# A nanobody against V-type ATP synthase subunit F

The surface this nanobody covered on bacterial V-type ATP synthase subunit F had three parts: a helical stretch rich in glutamate, a largely hydrophobic strand running into a loop, and another helix bearing aromatic, leucine and arginine side chains.

Target sequence: MARLIVITDPDTALGFRLAGVEATEVTDRGEAAERLIALLRAREAGIVIYNEEYLSAVPERNRTAMEESLTPIFFAIPVARAAPLGAPREEYLARLLRRAIGYQLKIKR

Starting nanobody: QVQLQESGGGLVQAGGSLRLSCAASGRTFNTRAMGWFRQAPGKEREFVAAINWIGEPTYDADSVKGRFAISRDNAKNTVYLQMNSLKPEDTAVYYCAAGRASTYIRDPNEPRYWGQGTQVTVSS

Structure prediction before any mutation:
Amino acid sequence: MARLIVITDPDTALGFRLAGVEATEVTDRGEAAERLIALLRAREAGIVIYNEEYLSAVPERNRTAMEESLTPIFFAIPVARAAPLGAPREEYLARLLRRAIGYQLKIKR
Amino acid sequence: QVQLQESGGGLVQAGGSLRLSCAASGRTFNTRAMGWFRQAPGKEREFVAAINWIGEPTYDADSVKGRFAISRDNAKNTVYLQMNSLKPEDTAVYYCAAGRASTYIRDPNEPRYWGQGTQVTVSS
Repeated sequence: MARLIVITDPDTALGFRLAGVEATEVTDRGEAAERLIALLRAREAGIVIYNEEYLSAVPERNRTAMEESLTPIFFAIPVARAAPLGAPREEYLARLLRRAIGYQLKIKR
Repeated sequence: QVQLQESGGGLVQAGGSLRLSCAASGRTFNTRAMGWFRQAPGKEREFVAAINWIGEPTYDADSVKGRFAISRDNAKNTVYLQMNSLKPEDTAVYYCAAGRASTYIRDPNEPRYWGQGTQVTVSS
């Protein structure tokens, strides 16, 4: 199974952990950007799920490369105002994970 | 690179329905937010509805709330806009739009890719 990495804020990381998925907490956007760029360059992870707000700290060239990457595939966690307000957080994150994993299985090579 | 092509526009009487389709090509369609915008003659392009990469609708314009529904079929690389209870003021060119890896697109300057548009004309 391809490696799944989650990089997000503390509150969202707690939600992933409650759903049984390990997550790396990052509060500094600069640090988050460095980690994302490193994952892009290493090409070892299958899926990287990350807090969309971190993109403000990622240089344009790297953002473009992340958008087109297939190894790893980068999936953004929506900002709070773009997420469904009535859904329990754990249920929402589980749907996100199912979609990300399902997409990877379709393009696995 | 994502290429978008709308279809399904046409002439319909007020109160009628149309379903717009947006066929997408490109390897990263399923990782992007998608949306519909429209532009009436002499007006600026305005937001209509958006859907995140998971397939959950995120926003719709007040002017279409309850009448239009956005959806997507990631297996077919297609986004839909179901338009019901159409009014003459819905007459416009409708554009499909793809966001960057963002889950949010609402302003016309946020999408990375645009379709060519499809004309919808609602007669009284």

Every structure here was computed, and each effect on binding came from a calculated assessment of the interface, not an experiment. Each variant was compared with the working design, the best up to that point. Residues are numbered sequentially along each chain, without an antibody numbering scheme.

## The CDRs and the target's glutamates

We began with T28S/S102T, which ranked worse than the starting nanobody. In CDR1, Thr28 had rested against target Glu68, while Ser102 in CDR3 had hydrogen-bonded to target Glu52. Both changes preserved a hydroxyl, but the variant had no reliable pose to show what went amiss.

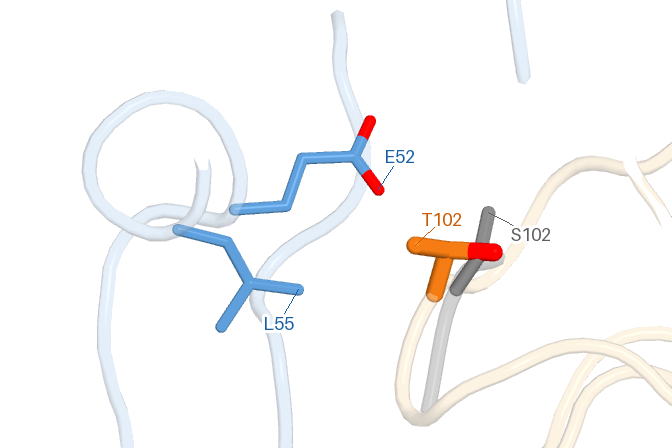
S102T near target Glu52 and Leu55, with the old side chain gray, the new one orange and target residues blue. Here and below, any dashes link polar atoms that lie close in one sampled model; the text goes by what most predictions agree on, which may be fewer bonds.

R32V/W53L/S102Y was predicted to diminish binding sharply. It removed the binder's Arg32 salt bridge to target Glu68, shrank the CDR2 tryptophan lying against target Phe75, Leu96, Arg99 and Ala100, and put a ring at position 102. The complex could not be modelled confidently, and any of these might have been responsible.

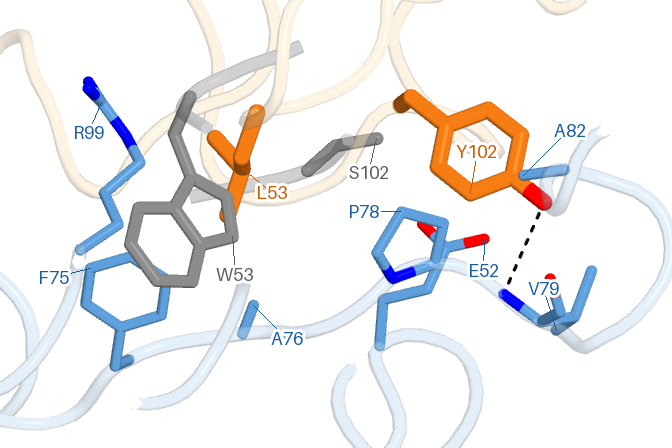
W53L and S102Y among target residues including Glu52, Phe75 and Arg99.

R32K/N52L also ranked worse. Lysine kept the charge that had paired with target Glu68, though it offers fewer hydrogen-bond donors than arginine. Binder Asn52 had only grazed target Pro78. The placement of both replacements remained uncertain.

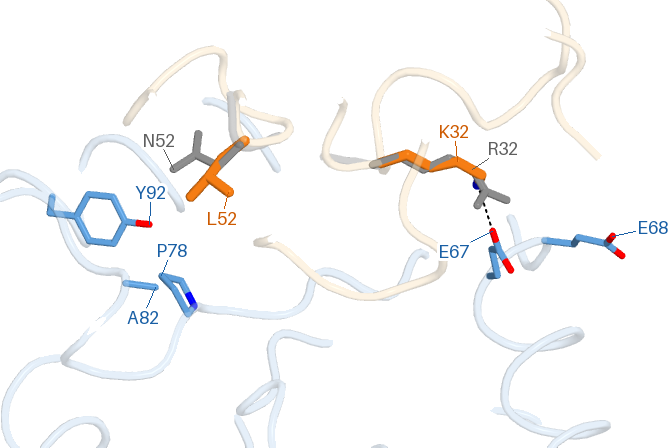
R32K and N52L with target Glu67, Glu68 and Pro78.

## CDR1 and CDR2, from strand to helix

T31S/E56M was predicted to boost binding. Binder Ser31 retained threonine's contact with target Phe75 but not with Tyr103. At position 56, glutamate had touched target Pro84 and Tyr92 and formed a salt bridge with Arg95; methionine instead lay against Tyr92 and Arg95, and binder Ile54 also reached Arg95. Nonpolar packing may have outweighed the lost charge pair, though neither change was tested alone. Both entered the working design.

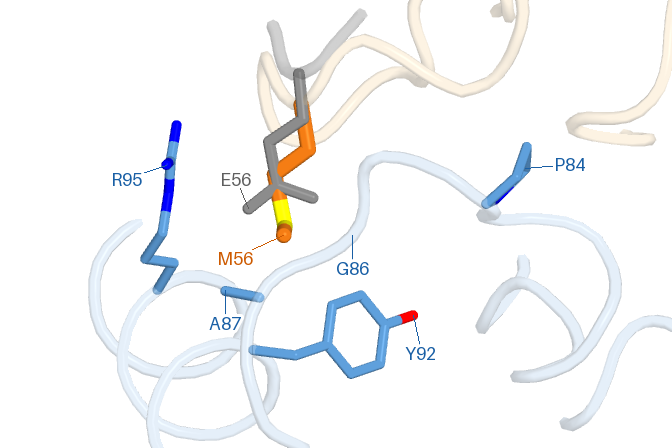
E56M beside target Pro84, Tyr92 and Arg95.

For T28N/R32E/Y104N, the prediction was strongly deleterious. Binder Thr28 and Arg32 had both contacted target Glu68, and Tyr104 had touched target Ala82. No dependable pose emerged, but a glutamate facing Glu68 would plausibly be repelled.

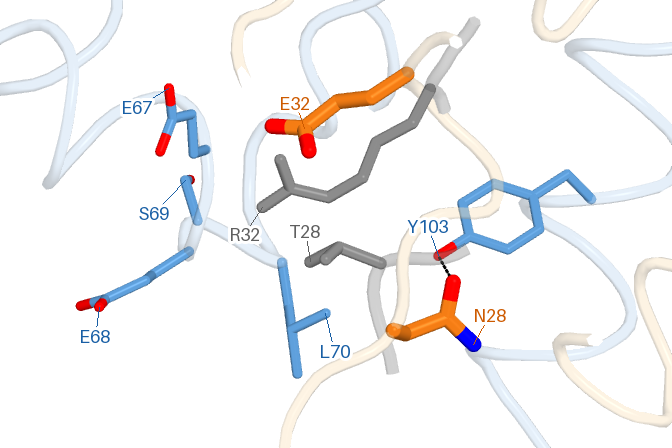
T28N and R32E near target Glu67, Glu68 and Leu70.

R32P/N52T likewise ranked far worse, with no trustworthy model of the complex. Proline could not reproduce the salt bridge to target Glu68 and may have constrained CDR1. Threonine, meanwhile, replaced an asparagine that now packed against target Pro78.

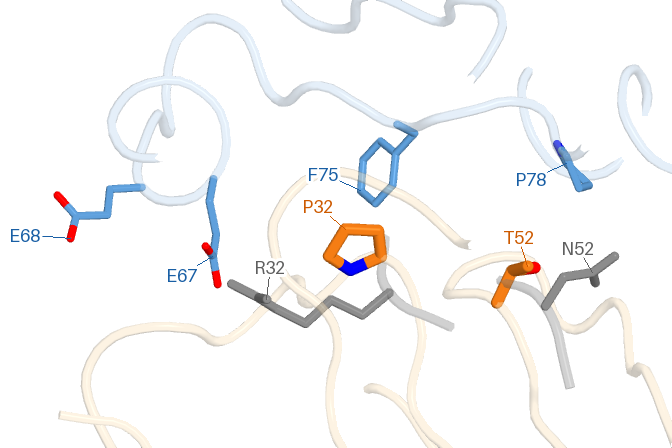
R32P and N52T with target Glu68, Phe75 and Pro78.

The single change M56Y was predicted to diminish binding. Tyrosine kept methionine's contacts with target Tyr92 and Arg95, reached Pro84 and hydrogen-bonded to Arg95. Elsewhere, binder Tyr104 gained contact with target Glu52, while hydrogen bonds vanished between binder Tyr59 and the target's Arg81 backbone, and between binder Tyr113 and target Glu68. The local contacts did not explain the decline, and methionine stayed.

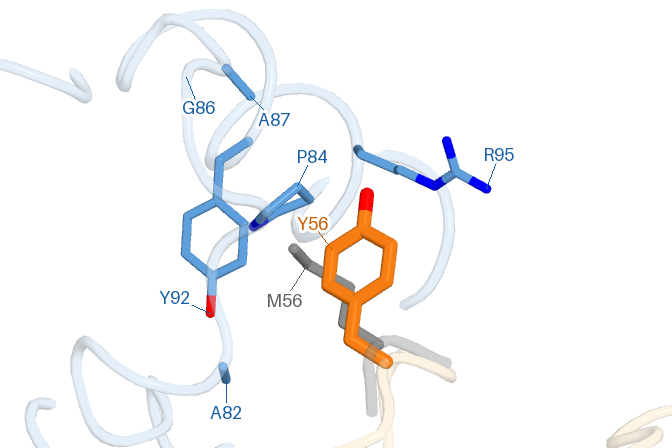
M56Y surrounded by target Pro84, Tyr92 and Arg95.

## Around the acidic helical stretch

A101L/Y104R/P108A, all in CDR3, ranked better. Binder Ala101 had scarcely reached the target, whereas leucine nestled against its Leu55, Arg63, Met66 and Glu67, apparently filling spare room. Binder Arg104 traded contact with target Ala82 for a salt bridge to Glu52. Position 108 made no consistent contact either way, and binder Tyr59 lost its hydrogen bond. Packing and charge pairing could both have contributed, and all three changes were carried forward.

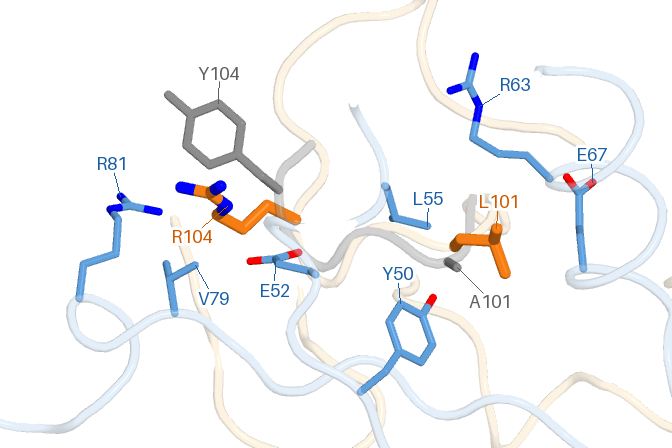
A101L and Y104R with target Glu52, Leu55, Arg63 and Glu67.

A large drop in binding was predicted for R32S/G55A/Y113W. By now binder Arg32 formed salt bridges with target Glu67 and Glu68 and hydrogen-bonded to the Glu67 backbone, a reach serine lacks. Binder Tyr113 had hydrogen-bonded to Glu68, and Gly55 had skimmed target Arg95 and Arg99. The new contacts could not be established.

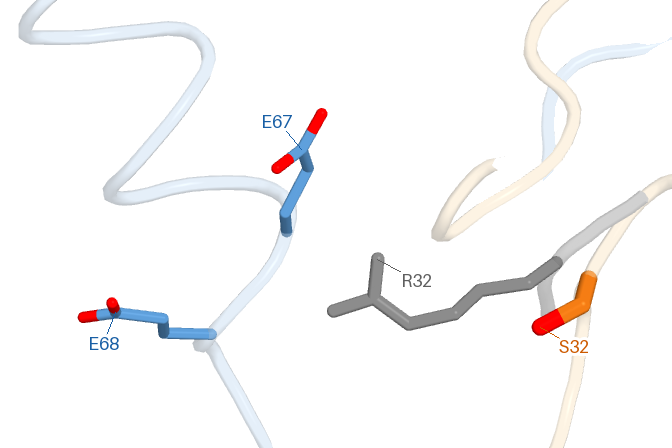
R32S opposite target Glu67 and Glu68.

R32K/Y59F/S102P ranked far worse and gave no credible pose. Binder Tyr59 had no persistent contact to lose, and Ser102 only brushed target Glu52 and Leu55, although proline could have distorted CDR3. Lysine may also have been unable to reproduce arginine's network around target Glu67 and Glu68.

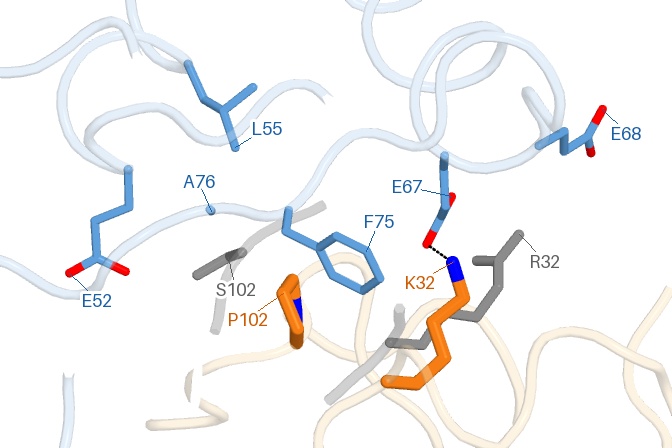
R32K and S102P with target Glu52, Leu55, Glu67 and Glu68.

## Where CDR2 meets the target loop

M56Y was tried again, and this time was predicted to be beneficial. Methionine had been touching target Pro84, Tyr92 and Arg95; tyrosine kept these and extended to Ala87, while binder Thr103 gained contact with target Ile77. The working design had acquired its CDR3 changes since the earlier attempt, so the ring's value may have depended on how the rest of the binder sat. Tyr56 was retained.

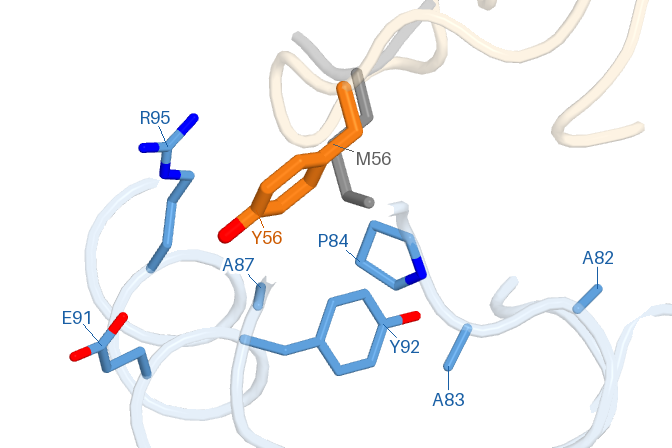
M56Y with target Pro84, Ala87, Tyr92 and Arg95.

## Across the acidic and hydrophobic patches

On its own, R100L was predicted to be strongly deleterious. This CDR3 arginine had formed salt bridges with target Glu60 and Glu67, and with leucine the complex could no longer be placed reliably. Charge pairing here seemed central to holding the binder in position.

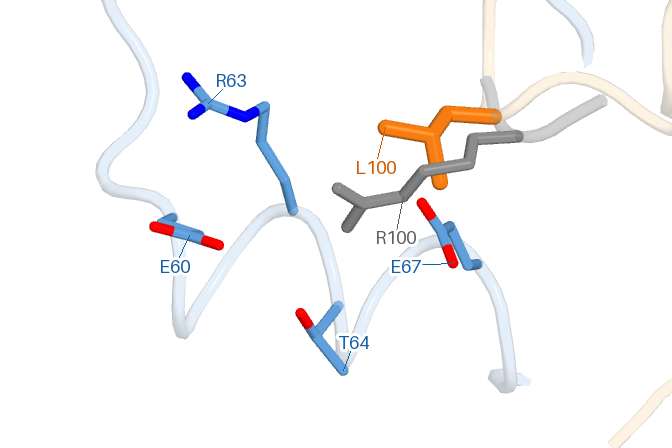
R100L facing target Glu60, Arg63, Thr64 and Glu67.

N30Y/S31L ranked worse. Binder Tyr30 still touched target Tyr103 but traded asparagine's hydrogen bond there for packing and a backbone hydrogen bond at target Arg99. Binder Leu31 reached beyond target Phe75 to Ile73 and Tyr103. However, binder Thr28 and Tyr113 let go of target Glu68, and binder Arg104 lost its salt bridge. The extra bulk in CDR1 may have shifted the wider interface.

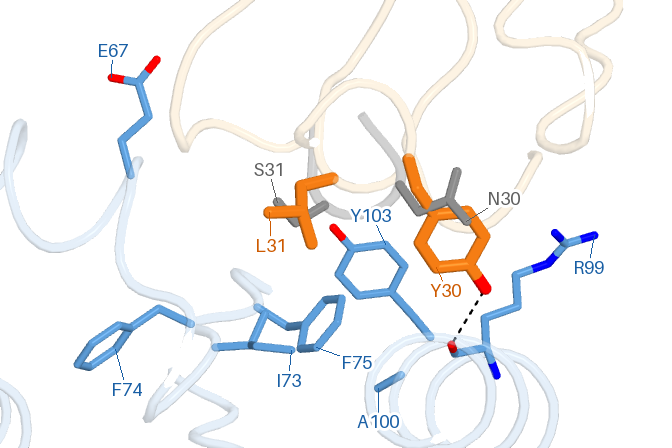
N30Y and S31L against target Ile73, Phe75, Arg99 and Tyr103.

W53L alone was predicted to diminish binding greatly. Tryptophan had spanned target Phe75, Leu96, Arg99 and Ala100 and hydrogen-bonded to the Ala76 backbone. Leucine packed only against Phe75, with its backbone bonding to Arg99. Binder Asn30 slipped from target Tyr103 toward Arg99, and binder Tyr56 gained a hydrogen bond to target Arg95. Hydrophobicity alone appeared insufficient: the indole had supplied both breadth and a donor.

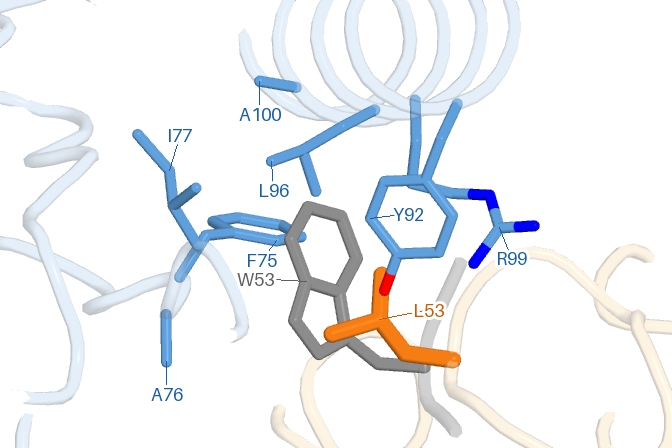
W53L among target Phe75, Ala76, Leu96, Arg99 and Ala100.

R27Y/R112Y ranked worse. Binder Tyr27 preserved contact with target Leu70, and backbone hydrogen bonds appeared from binder residues 27 and 28 to target Tyr103 and from Ile54 to target Arg95. But binder Tyr112 hardly reached target Glu67, where arginine had made a salt bridge, and binder Thr28, Arg32 and Tyr113 lost interactions with Glu68. A looser hold on this acidic patch was a plausible cause.

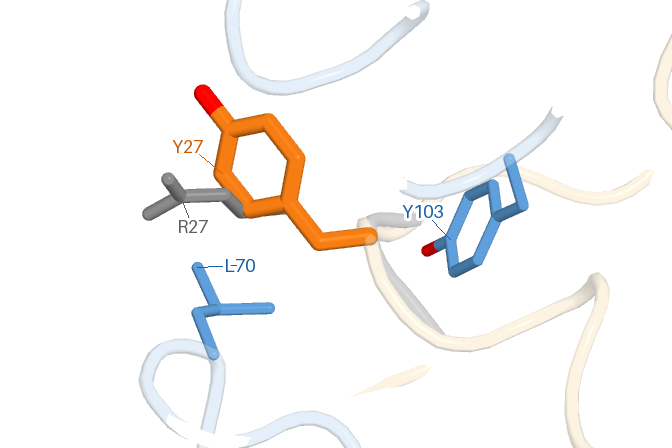
R27Y next to target Leu70 and Tyr103.

The prediction for W53Y/I54L/R104V was a steep loss of binding, with no convincing pose. It replaced the indole, reshaped the isoleucine lying against target Tyr92, Arg95 and Leu96, and removed the charge paired with target Glu52. Tyrosine may have been a poor substitute for tryptophan, but its effect was not separable.

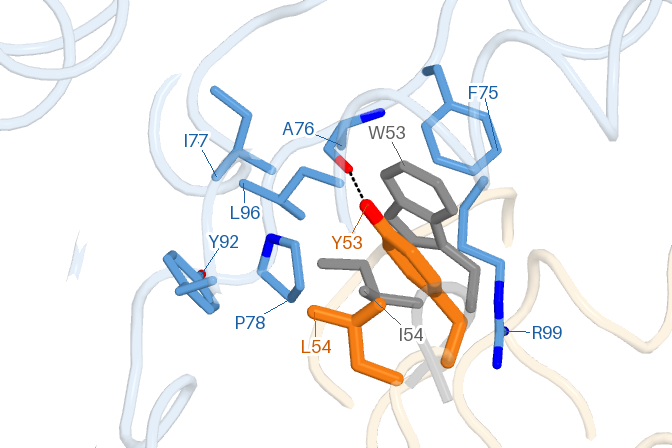
W53Y and I54L with target Phe75, Tyr92, Leu96 and Arg99.

## CDR1 and the contact with target Glu52

G26A/S31T/T103S was predicted to boost binding. Binder position 26 stayed without a regular partner, and the restored Thr31 touched target Phe75 as serine had. Binder Ser103 kept both backbone and side-chain hydrogen bonds to target Glu52, while its packing narrowed to Pro78. Binder Asn52 and Ile54 gained contact with that proline, though Ser102 and Arg104 lost their polar links to Glu52. The smaller residue may have let CDR2 settle closer, but the credit belonged to the set, which became the working design.

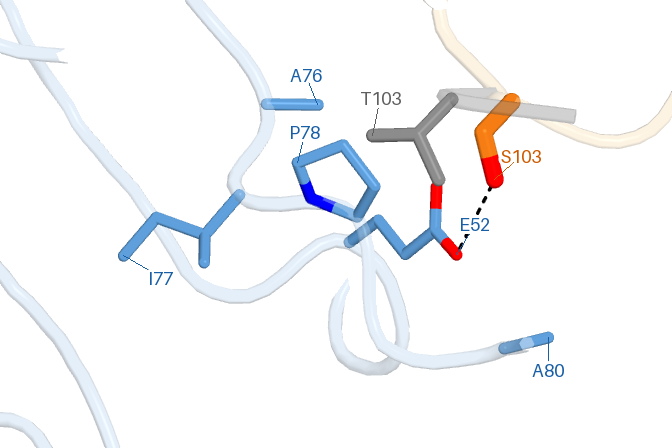
T103S near target Glu52, Ala76, Ile77 and Pro78.

T28L ranked better and was kept. Threonine had touched target Glu68, yet leucine made no lasting contact. Binder Arg32 exchanged its Glu68 salt bridge for packing and a backbone hydrogen bond at target Glu67. Hydrogen bonds from binder Arg27 to target Tyr103 and binder Arg100 to target Thr64 disappeared, and framework Arg72 approached the like-charged target Arg99. These contacts offered no clear explanation, so the benefit may have been indirect.

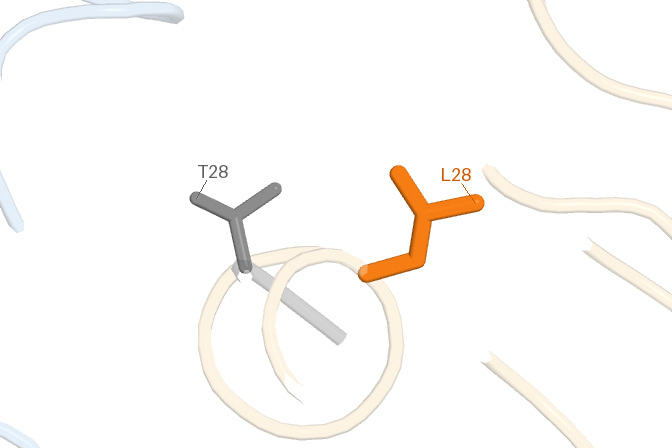
T28L, with the old binder laid onto the new pose and no target residue close enough to draw.

## The whole interface

The best design overall carried G26A/T28L/E56Y/A101L/T103S/Y104R/P108A. It ranked far better than the start, with a confidently predicted interface.

Final nanobody: QVQLQESGGGLVQAGGSLRLSCAASARLFNTRAMGWFRQAPGKEREFVAAINWIGYPTYDADSVKGRFAISRDNAKNTVYLQMNSLKPEDTAVYYCAAGRLSSRIRDANEPRYWGQGTQVTVSS

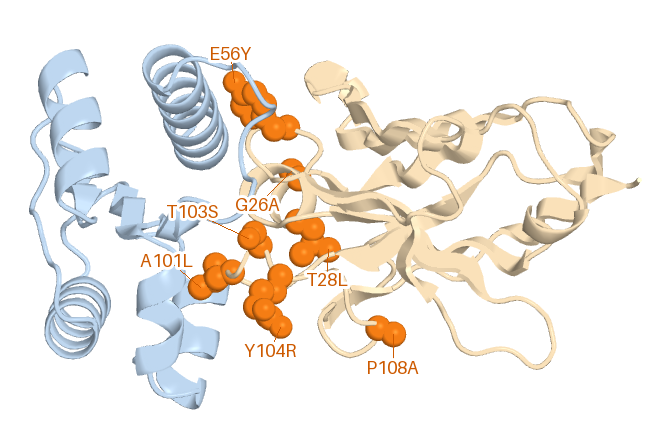
The final complex, with the target pale blue, the binder pale orange and side chains differing from the start as orange spheres.

The predictions favored tryptophan at binder position 53, across the target's Phe75 and Leu96, and arginine at 100, paired with its Glu60 and Glu67. Single changes supported both. They also favored keeping binder Arg32 beside target Glu67: every variant replacing it ranked worse, though always with other changes.

Around that core, the favored binder had nonpolar Ile54 and, depending on context, aromatic Tyr56 against target Tyr92 and Arg95; Leu101 against target Leu55 and Met66; a small residue at 31 over target Phe75; and a small hydroxyl side chain at 103 for target Glu52. The predictions argued against removing positive charge opposite the glutamates, shrinking the tryptophan, or enlarging binder positions 30 and 31 together, even when that added local contacts.